# A minibinder along the strand edge of a YtkA-like domain

The starting design is an 81-residue minibinder that lays its fifth strand alongside a strand of its target, a YtkA-like domain-containing protein from Paenibacillus. All structures and outcomes here are computed, and none has been checked by experiment.

Target sequence: MLFVLVLISGCGKEAASQPFELDIPPEVNAKLETIPNEPVAGESAVVRVLLLDEIEPKDGMRIELRNNDRATRLYDAKEKMIDGSLAYEIEAIFETSGENLVTYHFNADNYHIMSSFTVEVK

Starting binder: SIRLLKVLPEEYINYFYPYMEGDPDDYEYLNPFAAYIEVERNGKKRYYRILIYTLRDKKTGEEEEKIFAKLLNAKEIKELQ

In silico complex, binder last:
Amino acid sequence: MLFVLVLISGCGKEAASQPFELDIPPEVNAKLETIPNEPVAGESAVVRVLLLDEIEPKDGMRIELRNNDRATRLYDAKEKMIDGSLAYEIEAIFETSGENLVTYHFNADNYHIMSSFTVEVK
Amino acid sequence: SIRLLKVLPEEYINYFYPYMEGDPDDYEYLNPFAAYIEVERNGKKRYYRILIYTLRDKKTGEEEEKIFAKLLNAKEIKELQ
């Protein structure tokens, strides 16, 4: 259930008149898995986002790999069911070792939801 | 509950352009508003960077409010403070 809340703030152009109702963003509980569990730079890996609660993604999910400040790649993920949970997978290569960000994107309700995981790549 | 933490300048919209819906030949993006918010639900706090804008179909004049919400991680939350 979405809570209907009105934000009142006086900053910026339309900020003071933020008059439209702002619904609480859908709560998303997700888990990242990789195969192998410790991905290696330059080698193919499966990147999997598991949605742990009931949620109704519209139009599927896209997954973004970010290597620090490099240009990112955005992939259309394949939907699966794993142990009763919705899962979204891509097969991709992390090009840089070290800390990488995996960001998922999907639509739910009137929100475009984005969230990131940190992946340590060898 | 939702608490507005900080209104962000319009240049922060540029971070969302790759993800915005609609062919720009057919749609307009109006009245953008970007901010950091705190959301508390069941005693748990989450922090988001949001962008709200109106998507207008140029042909029909129909308008729809769109909202992006990027959940902030611990590192981003520290930078907010």

Binder residues Ile67, Ala69 and Leu71 pair with the backbone of target His112 and Met114. From the binder's first helix, Phe16 and Tyr19 cover that methionine, while its other strands meet the target stretch from Phe20 to Asn29. Below, residues belong to the binder unless labelled as the target's. Each step modifies the incumbent, the best design so far, and is judged against it.

## The paired strand and its surroundings

Step 1, Ile52→Val + Ile67→Val, leaves predicted affinity about level, so the incumbent stays. Val67 keeps its contact with target Tyr111 and adds a backbone hydrogen bond to target Asn110, while Val52 loses target Phe20. A gain and a loss may be cancelling.

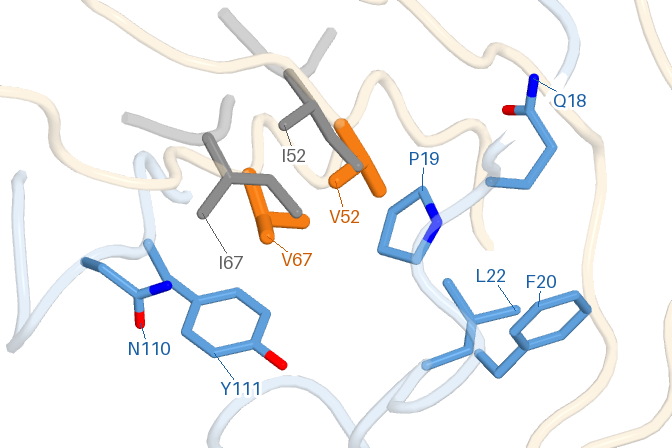
Ile67→Val and Ile52→Val near target Phe20, Leu22, Asn110 and Tyr111, with old side chains gray, new ones orange and target residues blue. In every panel, a dashed line is a polar contact in that particular model; the discussion ignores those that don't recur across predictions.

Step 2, Phe33→Ile + Phe68→Ile, gives a better predicted binder, and both substitutions are carried forward. Phe68 rested against target His112 alone, whereas Ile68 also reaches target Met114 in a shifted pose. Position 33, on the third strand, has no lasting contact either way. A branched aliphatic side chain plausibly fits between histidine and methionine better than a flat ring, although the pair does not isolate this.

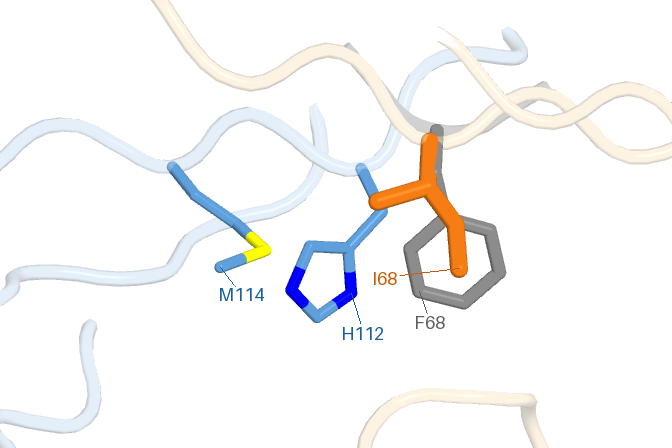
Phe68→Ile beside target His112 and Met114.

With Tyr19→Val + Ala69→Val in step 3, predicted affinity falls sharply. Tyr19 hydrogen-bonded to target Glu64 and lay against target His105 and Met114; the short, nonpolar valine keeps only the methionine. Val69 adds contacts with target Pro25 and Ile113, but Ile68 loses target Met114. Lost reach from the helix and crowding at the strand could both contribute.

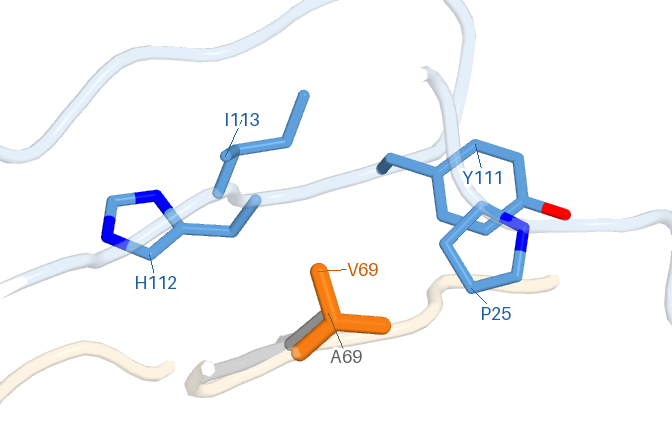
Ala69→Val among target Pro25, Tyr111, His112 and Ile113.

Step 4 tries Ser1→Trp + Lys70→Thr, and the predicted effect is strongly negative. Ser1 grazed target Ile24, but tryptophan finds no stable partner. Thr70 touches target Met114 as lysine did. The cost may lie in a changed pose, which creates some contacts but separates Val39 from target Pro25 and Ile68 from target Met114.

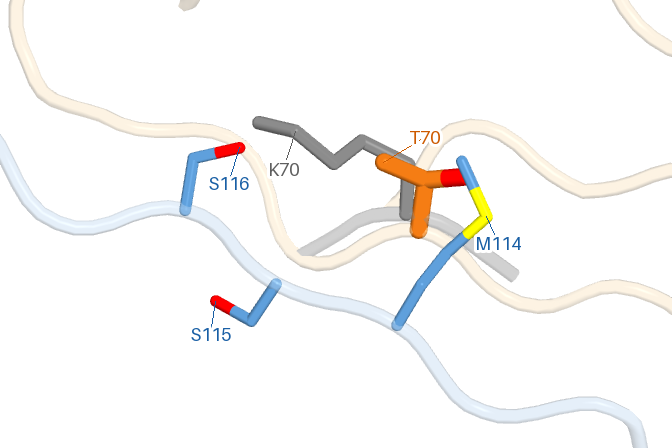
Lys70→Thr opposite target Met114, Ser115 and Ser116.

Ile68→Phe + Lys70→Tyr, step 5, is a poorer predicted binder. Tyr70 extends beyond target Met114 to target Ser115 and Ser116, hydrogen-bonding to the latter, while Phe68 gives up the methionine. Extra contacts along the strand evidently do not guarantee a better interface.

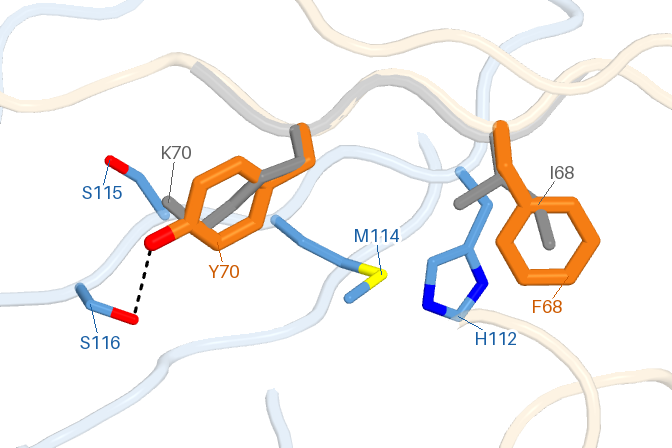
Lys70→Tyr and Ile68→Phe along target His112, Met114, Ser115 and Ser116.

In step 6, Ile68→Asp + Ala69→Val, predicted affinity falls steeply. Asp68 retains isoleucine's neighbours but puts a charge against a nonpolar methionine, probably at a cost in lost hydration. Val69 again reaches target Pro25 and Ile113. The binder shifts, Tyr19 leaves target Met114, and Arg46 loses its hydrogen bond to target Val28.

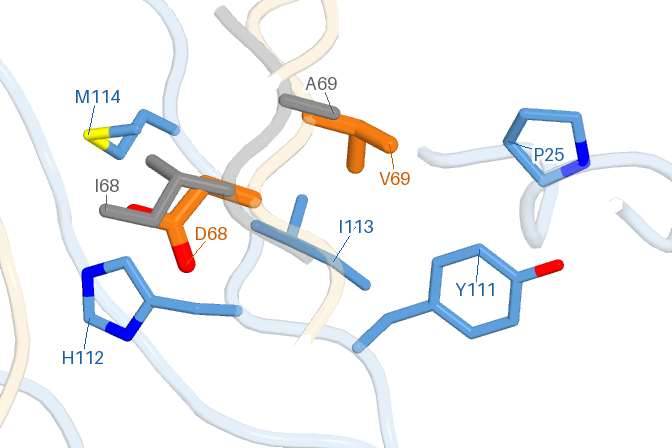
Ala69→Val and Ile68→Asp with target Pro25 and Tyr111 through Met114.

## The helix and sheet around target Met114 and Phe20

Step 7 brings Tyr15→Phe + Glu65→Ala, with a strongly negative predicted effect. Tyr15 lightly touched target Met114, and Glu65 lay against target Phe20. The substitutions remove a hydroxyl and a carboxylate, but the variant cannot be placed reliably on the target, so its contacts offer no explanation.

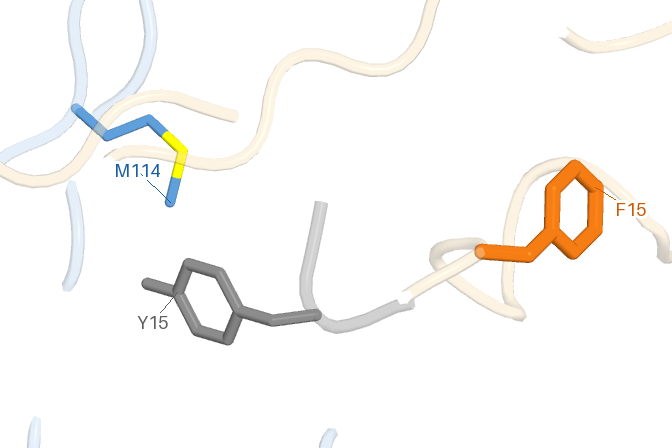
Tyr15→Phe near target Met114, with the variant superimposed on the incumbent's pose.

Step 8, Phe16→Ile + Ile68→Thr, yields a poorer predicted binder. Ile16 loses the ring's contact with target Met114, and in the altered pose Tyr19 no longer hydrogen-bonds to target Glu64. Thr68 keeps isoleucine's branching and partners, though its hydroxyl may suit the methionine less well.

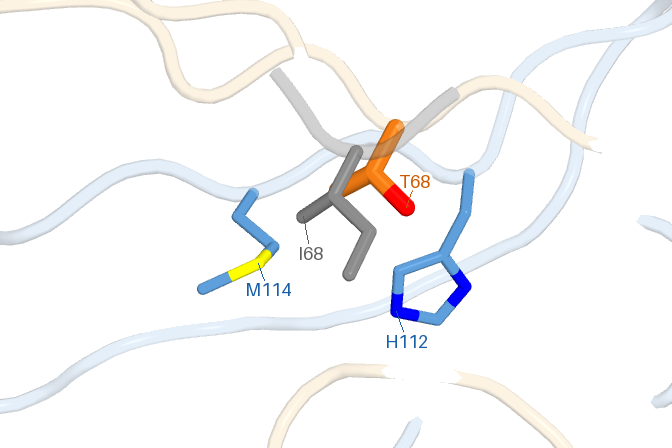
Ile68→Thr next to target His112 and Met114.

After Tyr19→Arg + Lys70→Gln in step 9, predicted affinity falls. Arg19 still lies against target His105 and Met114 and forms a salt bridge with target Glu64, but it also approaches the positive target Arg66. Repulsion may offset the new attraction, a problem neutral tyrosine avoids. Gln70 preserves the contact with target Met114.

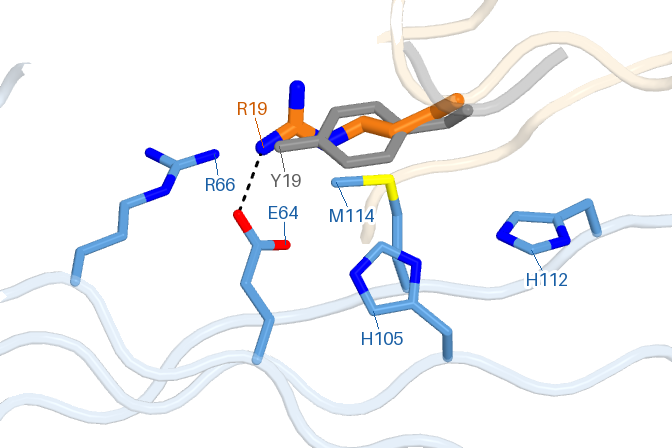
Tyr19→Arg among target Glu64, Arg66, His105 and Met114.

For step 10, Ile33→Tyr + Ile68→Phe, the predicted effect is negative. Tyr33 gains a contact with target Phe20, while Phe68 again misses target Met114. The echo of step 5 supports a preference for isoleucine at 68.

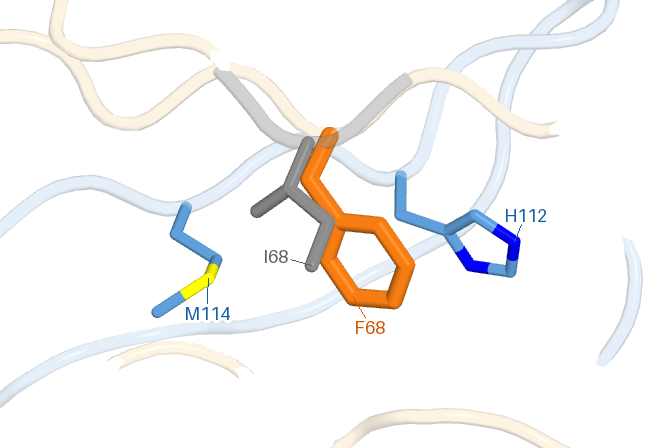
Ile68→Phe beside target His112 and Met114.

Step 11, Ile50→Glu + Ile52→Glu, makes little difference to predicted affinity and is not retained. These fourth-strand isoleucines touched target Leu22 (lightly) and Phe20, whereas the glutamates only skim the target. The binder resettles, with Ile37 replacing Val39 against target Pro25 and Glu65 gaining a backbone hydrogen bond to target Asn110, which may compensate.

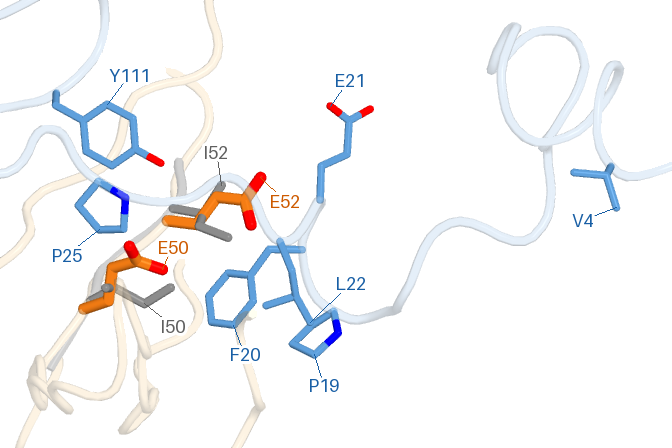
Ile52→Glu and Ile50→Glu near target Phe20, Glu21, Leu22, Pro25 and Tyr111.

Tyr19→Asp + Arg41→Lys, step 12, is a far poorer predicted binder. Asp19 loses target Glu64 and His105, and a short acid is probably a bad match for a site containing glutamate. Lys41 keeps arginine's charge but not its salt bridge to target Glu27. Ile68 also slips off target Met114.

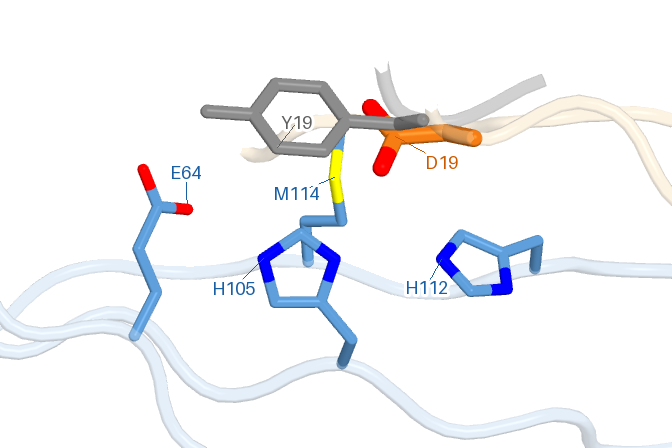
Tyr19→Asp with target Glu64, His105, His112 and Met114.

## The strand beside target Asn110 and Tyr111

With Tyr36→Glu + Ile67→Val in step 13, predicted affinity rises, making this the incumbent. Position 36 has no persistent target contact before or after. Val67 gives up target Phe20, keeps target Leu22 and Tyr111, and adds a backbone hydrogen bond to target Asn110, as does Glu65. Tyr19 now engages target His112 too. The smaller side chain may let the strands close up, as in step 1, where shortening Ile52 perhaps masked a benefit. An indirect role for Glu36 remains possible.

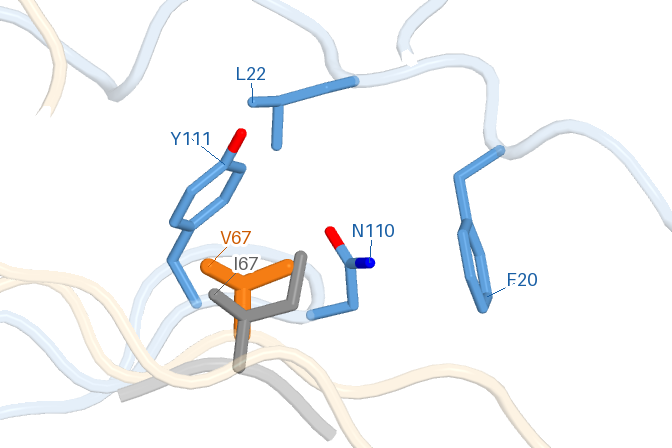
Ile67→Val among target Phe20, Leu22, Asn110 and Tyr111.

Step 14, Val67→Ile + Ile68→Phe, has a strongly negative predicted effect. Ile67 keeps the backbone bonds but loses target Leu22, Phe68 loses target Met114, and Tyr19 disengages from target His112. The bond to target Asn110 therefore seems insufficient without well-fitting side chains around it.

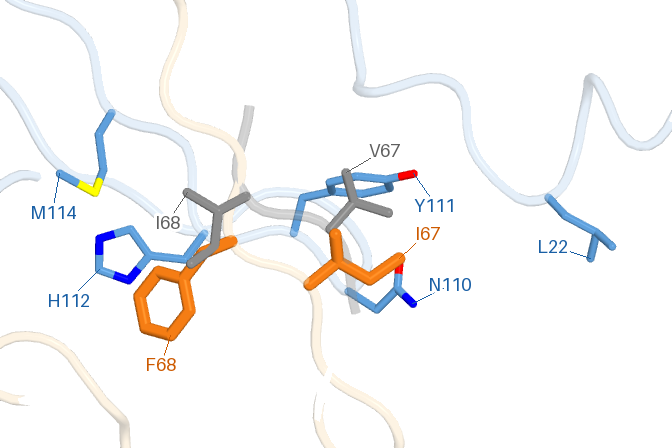
Val67→Ile and Ile68→Phe with target Leu22, Asn110, Tyr111, His112 and Met114.

## The flanks of the interface

In step 15, Leu4→Met + Ile68→Gln, predicted affinity falls. On the first strand, Met4 drops leucine's contact with target Leu7. The polar Gln68 keeps target His112 but not target Met114. Tyr19 also loses target His112, and Leu71 its bond to target Ser115, so the cost may be spread widely.

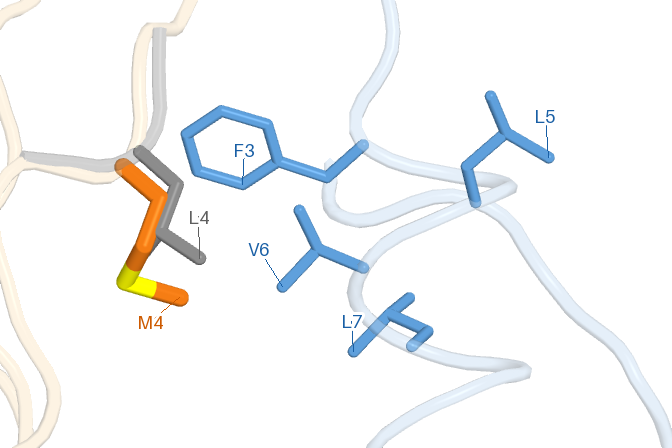
Leu4→Met near target Phe3, Leu5, Val6 and Leu7.

Step 16 is Ser1→Asn + Ile2→Met, and its predicted effect is roughly neutral, leaving the incumbent in place. Asn1 remains marginal, and Met2 meets the same target Phe3, Leu22 and Ile24 as isoleucine, suggesting an accommodating hydrophobic patch.

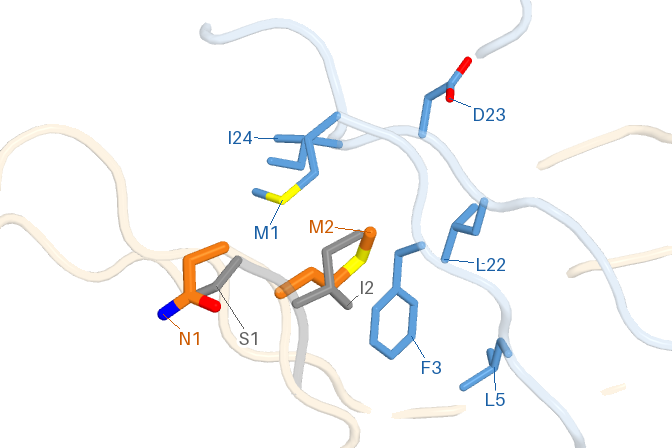
Ile2→Met and Ser1→Asn near target Met1, Phe3, Leu22 and Ile24.

Step 17, Arg46→Met + Asn73→Phe, produces a poorer predicted binder. Arg46 hydrogen-bonded to target Asn29 and the backbone of target Val28, and the loop residue Asn73 to the backbone of target Ser116. Neither new side chain can donate such bonds, a likely cost: Met46 loses steady contact, and Phe73 merely leans on the serine. Tyr19 loses target His112 as well.

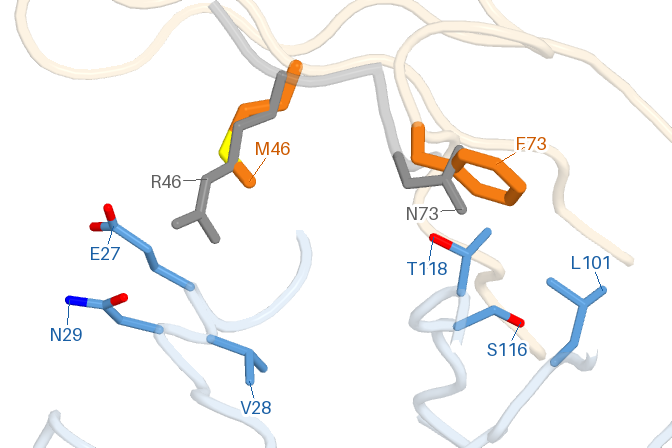
Arg46→Met and Asn73→Phe with target Glu27, Val28, Asn29 and Ser116.

With Ile2→Phe + Val39→Ile in step 18, predicted affinity is essentially unchanged, and the incumbent stands. Phe2 keeps target Phe3 and trades target Leu22 and Ile24 for target Leu5. Ile39 holds target Ile24 and adds target Pro25. These nonpolar arrangements appear about equivalent.

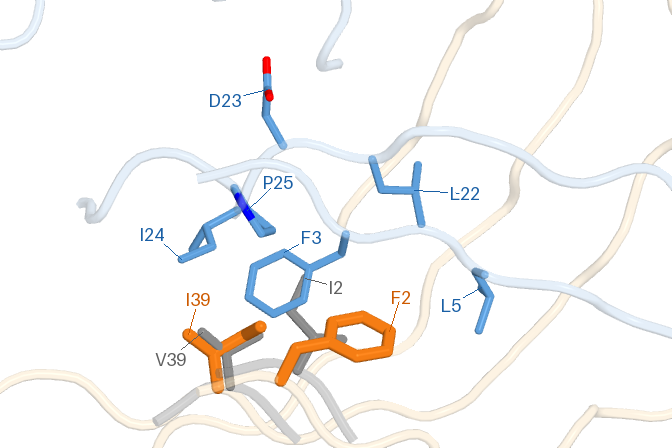
Ile2→Phe and Val39→Ile near target Phe3, Leu5, Leu22, Ile24 and Pro25.

## The whole interface

The best design comes from step 13 and carries Phe33→Ile + Tyr36→Glu + Ile67→Val + Phe68→Ile. It is a far better predicted binder than the start.

Final binder: SIRLLKVLPEEYINYFYPYMEGDPDDYEYLNPIAAEIEVERNGKKRYYRILIYTLRDKKTGEEEEKVIAKLLNAKEIKELQ

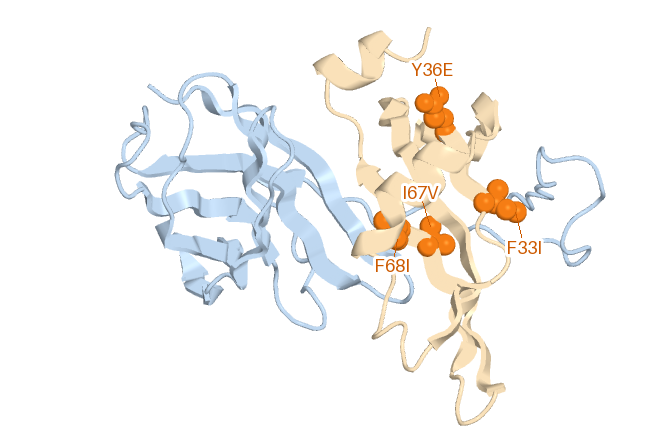
The final complex, with the target pale blue, the binder pale orange and side chains that differ from the start as orange spheres.

The predictions favor a binder strand paired with the target backbone from Asn110 to Ser115 and carrying compact nonpolar side chains: valine at 67, isoleucine at 68 and alanine at 69. Above it they favor tyrosine at 19, which is long enough to reach target Glu64, covers target His105 and Met114, and brings no charge near target Arg66. At the edges they favor keeping the polar links of Arg41, Arg46 and Asn73, along with Tyr15, Phe16 and Glu65. Positions 2, 39, 50 and 52 look more permissive.

Because the substitutions came in pairs, each single-position preference is an inference. With that caveat, the predictions argue against an aromatic or polar residue at 68, added bulk at 69, a short or charged residue at 19, and trading the edge hydrogen bonds for hydrophobic contact.